# Side-chain swaps in a minibinder against a DUF4242 domain

An arginine projects from a helix at this site on the DUF4242 domain-containing protein of a Chloroflexota bacterium, offering both a positive charge and a long aliphatic stem. Around it lie small helical residues and loops bearing glutamine and proline. The binder is a 66-residue, three-helix miniprotein. All structures and binding outcomes here are computed predictions, not laboratory measurements.

Target: MLGDTTPGFSTGLSTLPDSLARRSAHNGRSVSLFIVDRIIPGLTVQQLGIAQHAMVESARRLGGNGARIRYIRSTLIPAQSRCLCLFEADHRNLVRTVNETAQFPFSRIDEALELATPLTVTAT

Starting binder: DEMDDEEFEAVMEHNKERAEEAFRRYGRSSDEDVEEFFRRMRGDYRELWRSNPEYRREMRREYRRR

The predicted pose of the binder on its target:
């Protein structure tokens, strides 16, 4: 009985407990992680929610039409009025497009690597 | 206020046009998808524009750069 798992983005993800960097290159086309960094004092939680929704929707619309881009998550640093948004994409320009379309200003976009949580050792 | 509203409209139209171009280039999507997105989000963005001076400043900066 063959698994009917259509690989979404990484066939190695299910079999190789490796760093994310390996997963980003496994299909012969680079899919990189990007962090979008912004500092906007005075945004309320509601306004951040609006901006997050806009980024999610913009990424969904762009990615749903064939571009490889996906919003992953945002991390807010309230003491700095700073929001870090993580994307997976083929190119920086896709990430720029999503964030500009969502009208959520940013200071920079950096390519990033994410270190996976180490696999759990059997503790029994 | 009223002067900010005229600027908001210009920025929104510009951003919509840029988004349509980029979505056609990278996503092969129709302009209708982008227009629907901008229409749906417009009220929230107008409120954000009116209520947050730092947001306005950053949006003006980006508008001038592009």
């Amino acid at each position: 009985m063959l698994g009917d798992t259509t690989p979404g983005f990484s066939t190695g993800l299910s079999t190789l407990p490796d760093s994310l960097a390996r997963r980003s290159a496994h299909n012969g086309r680079s899919v990189s992680l990007f962090i979008v960094d912004r500092i906007i004092p005075g945004l309320t939680v509601q306004q951040l929610g609006i901006a997050q929704h806009a980024m999610v929707e913009s990424a969904r619309r762009l990615g749903g039409n064939g571009a490889r881009i996906r919003y992953i998550r945002s991390t807010l640093i309230p003491a700095q009025s700073r929001c870090l948004c993580l994307f997976e994409a083929d190119h920086r320009n896709l990430v720029r497009t999503v964030n500009e379309t969502a009208q959520f200003p940013f200071s920079r976009i950096d390519e990033a690597l994410e270190l996976a949580t180490p696999l759990t050792v059997t503790a029994t | 206020d009223e002067m900010d509203d005229e600027e908001f409209e210009a920025v929104m139209e510009h951003n919509k046009e840029r988004a349509e171009e980029a979505f056609r280039r990278y996503g092969r999507s129709s302009d209708e998808d982008v227009e629907e997105f901008f229409r749906r989000m417009r009220g929230d963005y107008r409120e954000l524009w009116r209520s947050n001076p730092e947001y306005r400043r950053e949006m003006r900066r980006e508008y001038r750069r592009r």

Every swap is in the binder. Each variant is built on and compared with the running best, initially the starting design, and its swaps are kept only if predicted binding improves.

## R18Q, D33A, S51A and E58P

Together, R18Q, D33A, S51A and E58P are predicted to impair binding severely, leaving no reliable pose. Previously, binder R18 forms a salt bridge with target E100, D33 hydrogen-bonds through its backbone to target R61, S51 hydrogen-bonds to target Q47, and E58 rests on target P105. Lost polar contacts or a proline within helix 3 could be responsible.

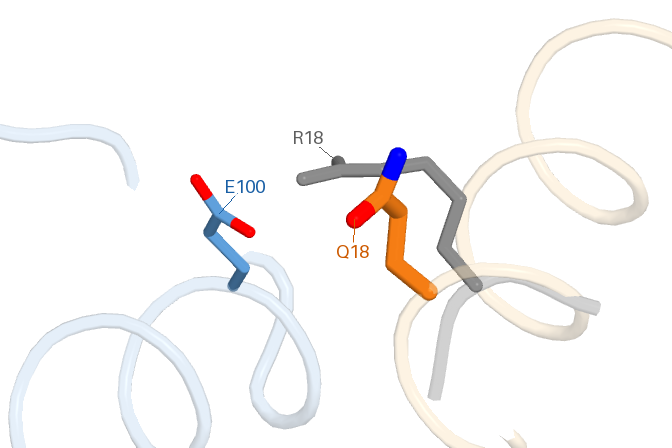
R18Q overlaid on the earlier pose near target E100, with the old side chain gray, the new one orange and target residues blue. In every panel, a dashed line is a polar contact in that particular model; a bond that most other predictions lack is treated as absent in the text.

## Y45Q

Y45Q is predicted to destabilize the complex greatly. The helix 2 tyrosine lies against target A54, A102 and Q103 and hydrogen-bonds to the A102 backbone, whereas glutamine yields no dependable pose. A flexible, polar chain probably cannot replace a ring over these alanines.

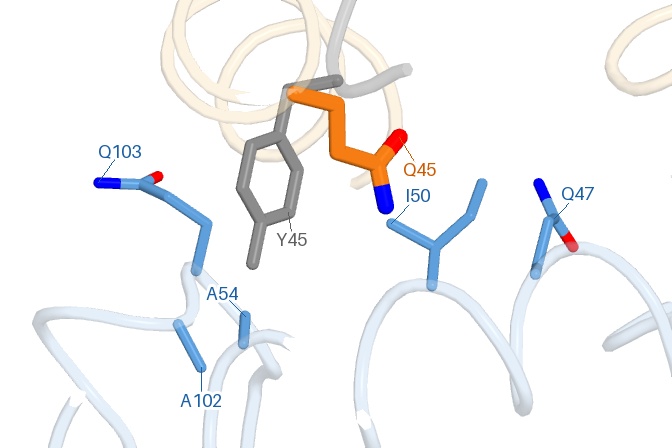
Y45Q with target Q47, I50, A54, A102 and Q103.

## S29A, R40A, D44T and E54D

With S29A, R40A, D44T and E54D, computed binding goes down. Binder position 29 trades target N65 for a glancing contact with target R61, while positions 44 and 54 still meet target I50 and P41. R40A removes a positive charge near target R61, but any relief from repulsion seems outweighed.

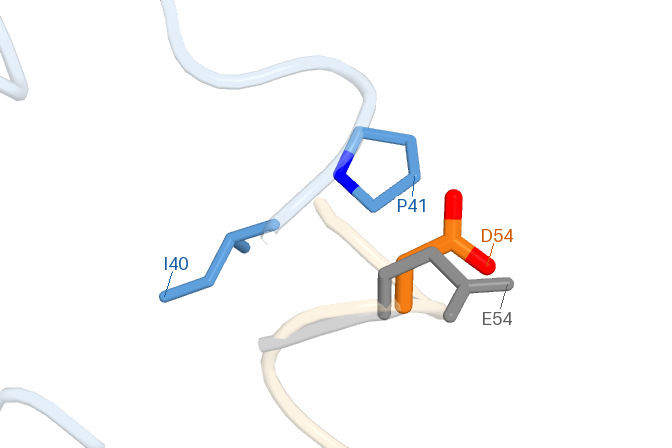
E54D beside target I40 and P41.

## S29D, Y45F, S51Q and E58Y

The variant with S29D, Y45F, S51Q and E58Y is predicted to bind more tightly and becomes the running best. Binder F45 gives up tyrosine's hydrogen bond but still covers target A54, A102 and Q103, so that bond appears dispensable. Binder D29 loses target N65, Q51 only grazes target Q47, Y58 stays on target P105, and Y26 gains target L62. No single swap can be credited.

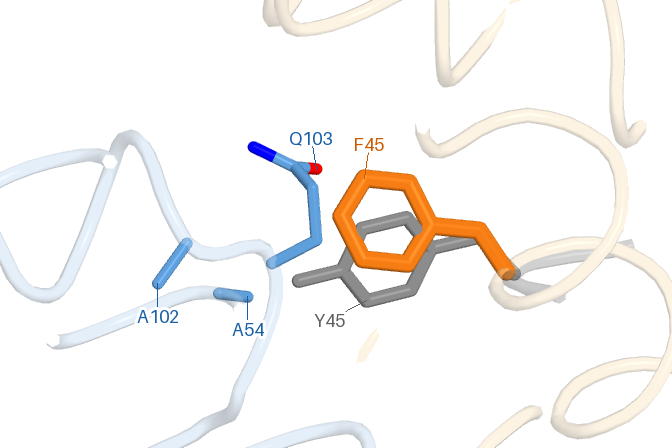
Y45F against target A54, A102 and Q103.

## Y26F, E36F, F37Q and E54D

Combining Y26F, E36F, F37Q and E54D is predicted to be strongly deleterious, and no pose is trustworthy. Binder F37 had bridged two target helices, touching A54, E57, S58, R61, T101 and A102. Losing that ring is a plausible cause, though the swaps also alter binder residues beside target L94, R61 and P41.

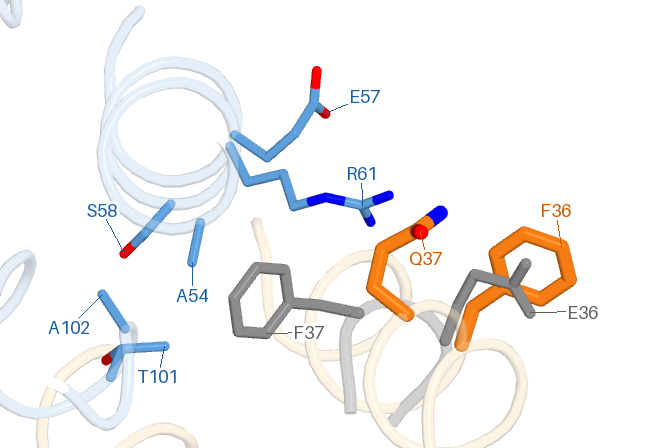
F37Q and E36F overlaid on the earlier pose, with target A54, E57, S58, R61, T101 and A102.

## M12Y, R18A, D33N and L48F

After M12Y, R18A, D33N and L48F, computed binding falls sharply and placement becomes uncertain. Binder R18 and D33 lose the charges that paired with target E100 and R61. Larger rings also replace binder M12 and L48, possibly crowding target Q103 and Q47.

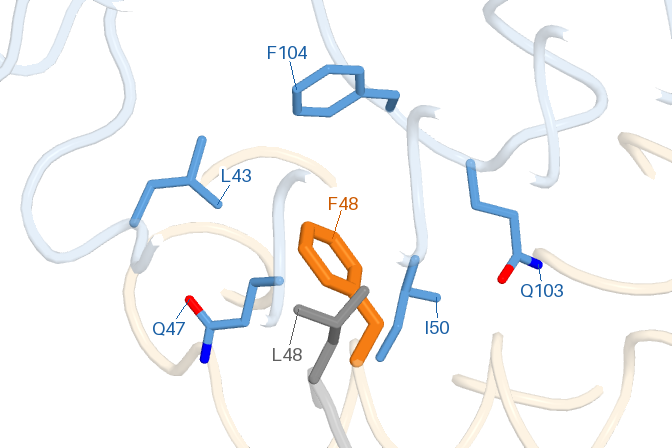
L48F among target L43, Q47, I50, Q103 and F104.

## F23V

F23V is predicted to bind far more weakly, with no reliable pose. From helix 1, the phenylalanine reaches target R61, L62, T97 and T101. Valine is also hydrophobic, but probably too short to span them, and its branching suits a helix less well.

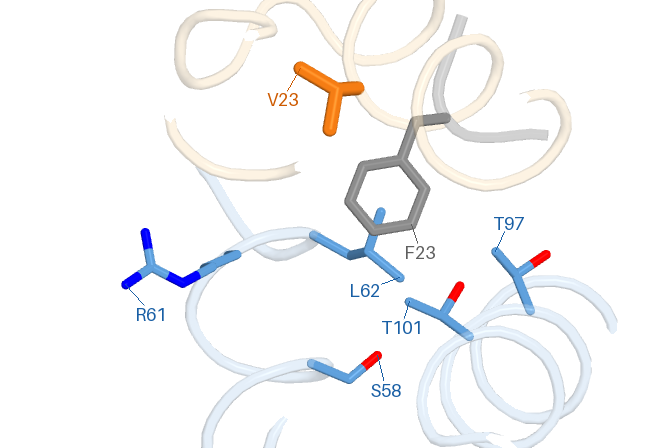
F23V with target S58, R61, L62, T97 and T101.

## Y58E

Y58E is predicted to improve binding, and this return to the starting glutamate joins the running best. Both side chains lie against target P105, so the contacts do not explain the gain. A ring here appears unnecessary.

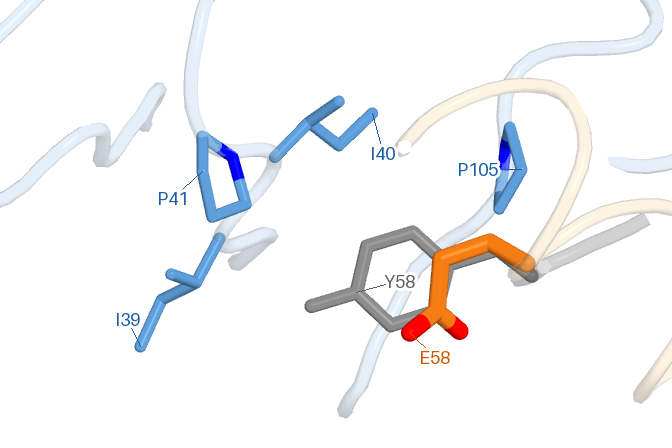
Y58E near target I39, I40, P41 and P105.

## M41L

M41L is predicted to impair binding greatly. Methionine in helix 2 nestles against target H53 and A54, whereas leucine only brushes target A54, T101 and Q103. Binder F23 loses target T97, F37 loses target A54, and F38 moves from target Q103 to T101. An unbranched chain may fit this space better.

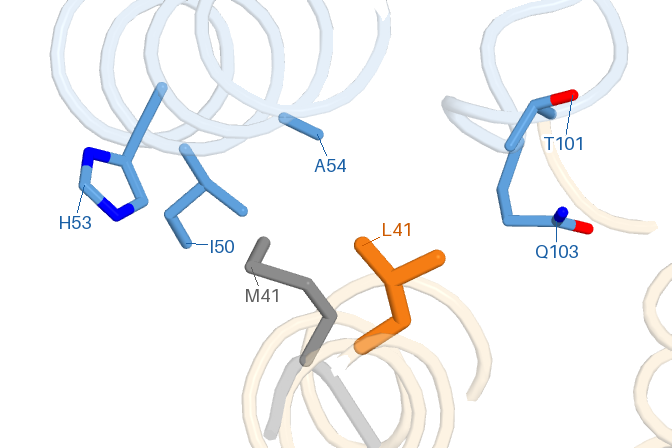
M41L with target I50, H53, A54, T101 and Q103.

## N15D, F37I, D44E and E54K

N15D, F37I, D44E and E54K are predicted to destabilize the complex heavily, and the binder adopts a different pose. Binder position 15 exchanges its hydrogen bond to target Q103 for a likely repulsive approach to target E100. Binder I37 reaches only target H53 and A54, E44 leaves target I50 to skim Q47, and K54 moves from target P41 to I39.

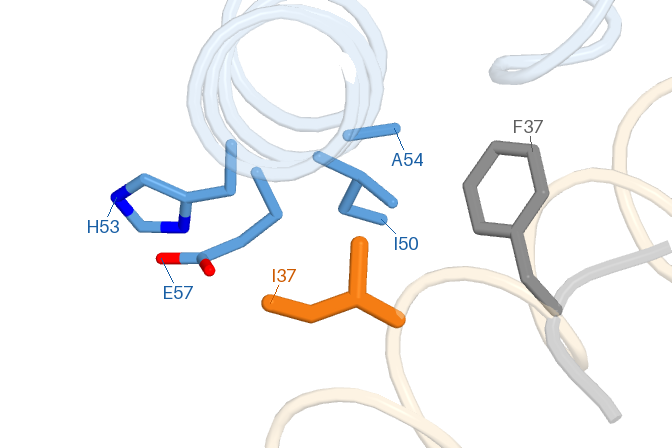
F37I, with the old binder overlaid on the new pose, near target I50, H53, A54 and E57.

## M12D, F37G, D44Y and E62K

Computed binding drops steeply with M12D, F37G, D44Y and E62K, and no credible pose remains. Glycine removes the ring between the target helices and may loosen binder helix 2. The other swaps change charge or bulk beside target Q103, I50 and P105, so the cause is unresolved.

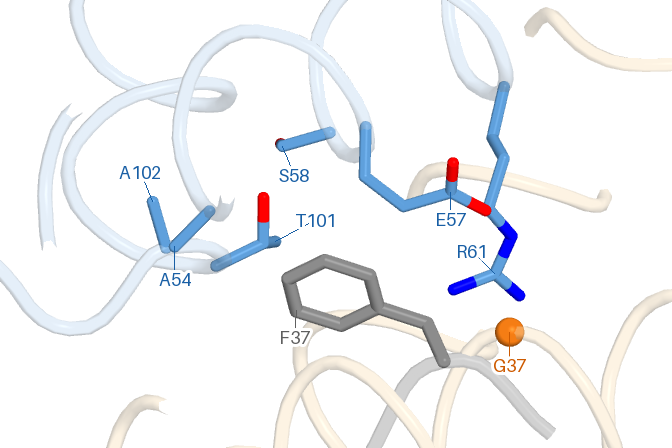
F37G with target A54, E57, S58, R61, T101 and A102.

## Y26R, F37W, F45N and E54S

The set Y26R, F37W, F45N and E54S is predicted to be highly deleterious, without a settled pose. Polar residues replace the rings on target L62 and L94 and on target A54 and A102, and the side chain at target P41 shortens. Tryptophan may be too large at binder position 37, but is not tested alone.

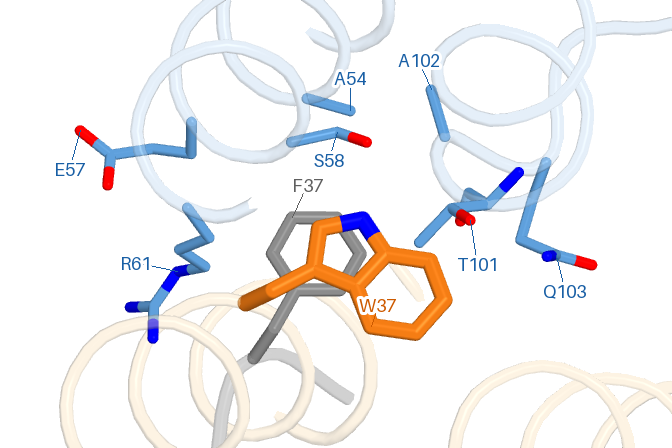
F37W overlaid on the earlier pose, with target A54, E57, S58, R61, T101, A102 and Q103.

## Q51S

Q51S is predicted to be neutral, so glutamine stays. Either residue can hydrogen-bond to target Q47, which suggests that length matters little at this end of helix 2.

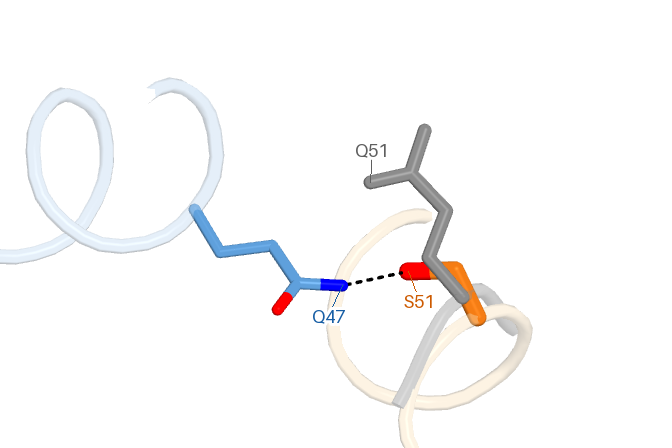
Q51S beside target Q47.

## N15M, E35R, E54R and M59Y

With N15M, E35R, E54R and M59Y, the binder is predicted to bind much more weakly and cannot be placed reliably. Methionine cannot reproduce binder N15's hydrogen bond to target Q103, and tyrosine may crowd target Q103 and P105, where binder M59 lay. The charge reversals affect binder E54, at target P41, and E35, which had no lasting contact.

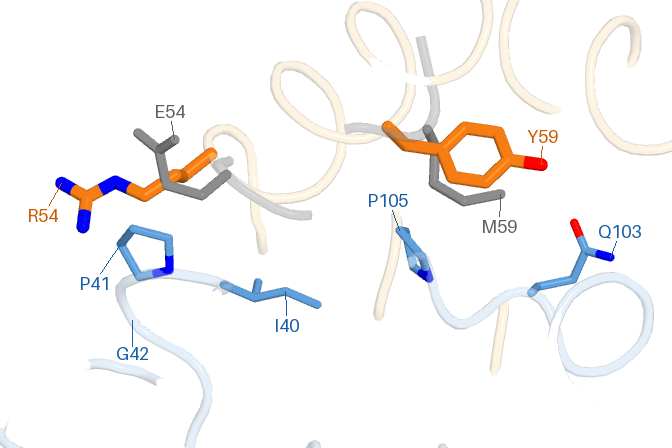
M59Y and E54R overlaid on the earlier pose, with target I40, P41, G42, Q103 and P105.

## D44S

D44S leaves computed binding essentially unchanged and is not kept. Serine touches target I50 as aspartate does, so this nonpolar neighbour seems not to need the charge.

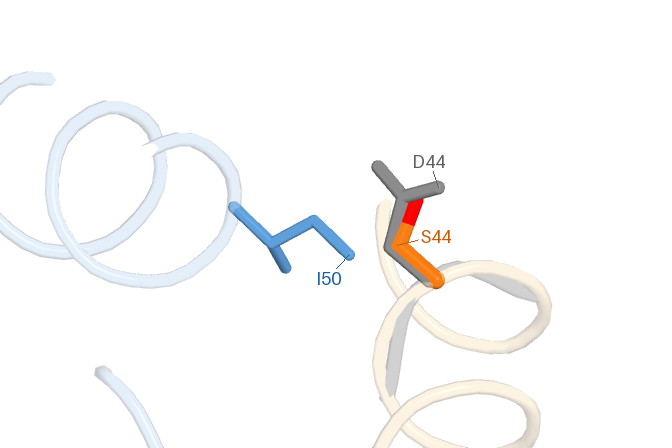
D44S beside target I50, with the old binder overlaid on the new pose.

## M41E, F45Y, N52T and E62Q

Jointly, M41E, F45Y, N52T and E62Q are predicted to impair binding severely, giving no dependable pose. Glutamate brings a charge to methionine's place against target H53 and A54, which is probably costly. Threonine may miss binder N52's hydrogen bonds to target Q47 and the G42 backbone. The restored tyrosine and the swap beside target P105 cannot be judged separately.

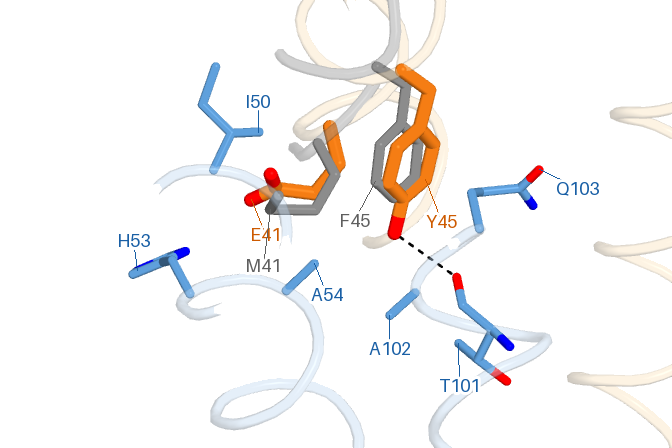
F45Y and M41E with target I50, H53, A54, T101, A102 and Q103.

## D5E

D5E is predicted to be strongly deleterious. Neither residue, early in helix 1, has a lasting target contact, so direct contacts offer no explanation. Binder E62 approaches the like-charged target E100, and F23, F37 and F38 shift as they do with M41L. That resemblance cautions against reading the M41L result purely as local fit.

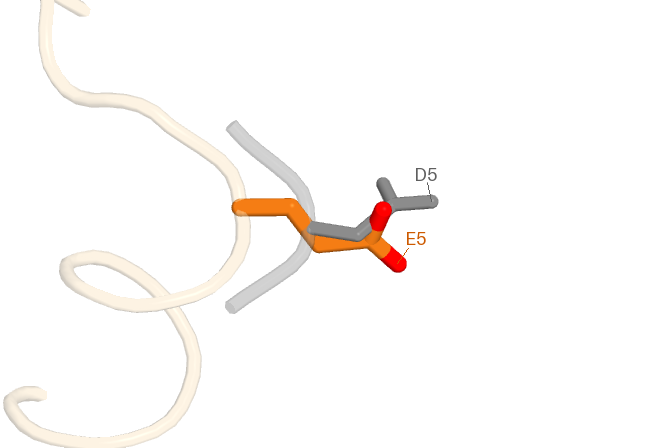
D5E, with the old binder overlaid on the new pose and no target residue close enough to draw.

## D29A

D29A is predicted to make little difference, and aspartate stays. This loop position goes from no persistent contact to lightly touching target R61, suggesting that its charge contributes little.

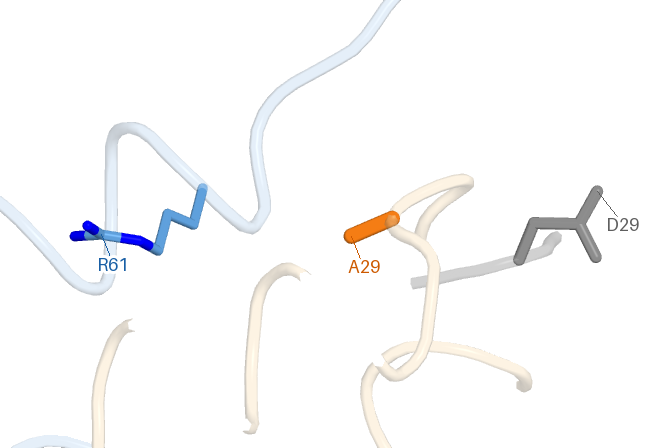
D29A near target R61, with the old binder overlaid on the new pose.

## E21R, D44F, F45I and M59Y

E21R, D44F, F45I and M59Y send computed binding far down, with no trustworthy pose. Isoleucine may cover target A54, A102 and Q103 less well than a flat ring, while new rings could crowd target I50 and P105. Binder E21 had no stable contact to lose.

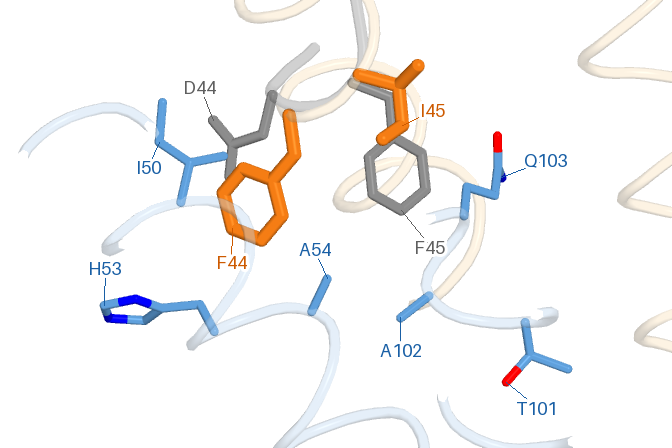
F45I and D44F with target I50, H53, A54, T101, A102 and Q103.

## The final design

The best design overall is the one reached with Y58E, and it is predicted to bind far more tightly than the start, with a confidently modelled interface.

Final binder: DEMDDEEFEAVMEHNKERAEEAFRRYGRDSDEDVEEFFRRMRGDFRELWRQNPEYRREMRREYRRR

It retains S29D, Y45F and S51Q. Since D29A and Q51S are predicted to be neutral, Y45F is the likeliest source of the gain, although no variant isolates it.

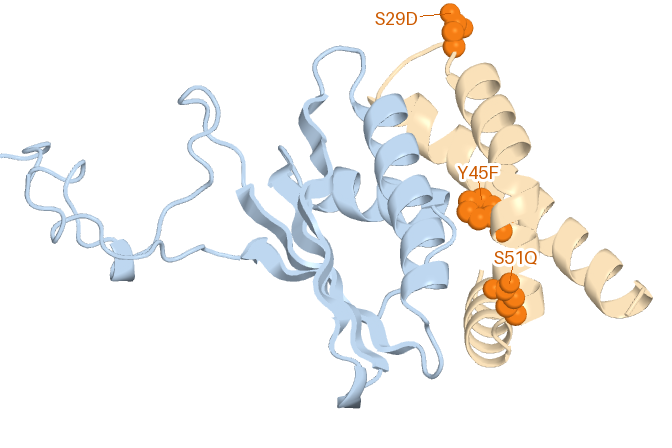
The final complex, with the target pale blue, the binder pale orange and side chains that differ from the start as orange spheres.

## What this target wants from a binder

The predictions favor a hydrophobic centre: phenylalanine at binder position 23 against target R61, L62, T97 and T101, phenylalanine at 45 over target A54 and A102, and methionine at 41 beside target H53. Binder F37 also appears central, though it is only ever changed alongside other residues.

Around this centre, the modelled interface uses binder N15 and the Y55 hydrogen bond to engage target Q103, E36 to pair with target R61, and Q51 and N52 to hydrogen-bond to target Q47. Binder position 58 favors glutamate over tyrosine, while 29 tolerates alanine and 44 and 51 tolerate serine.

The predictions argue against shrinking the central rings, making them polar or branching position 41 and, less certainly, against placing acids near target E100. Even a conservative swap away from the interface can lower computed binding.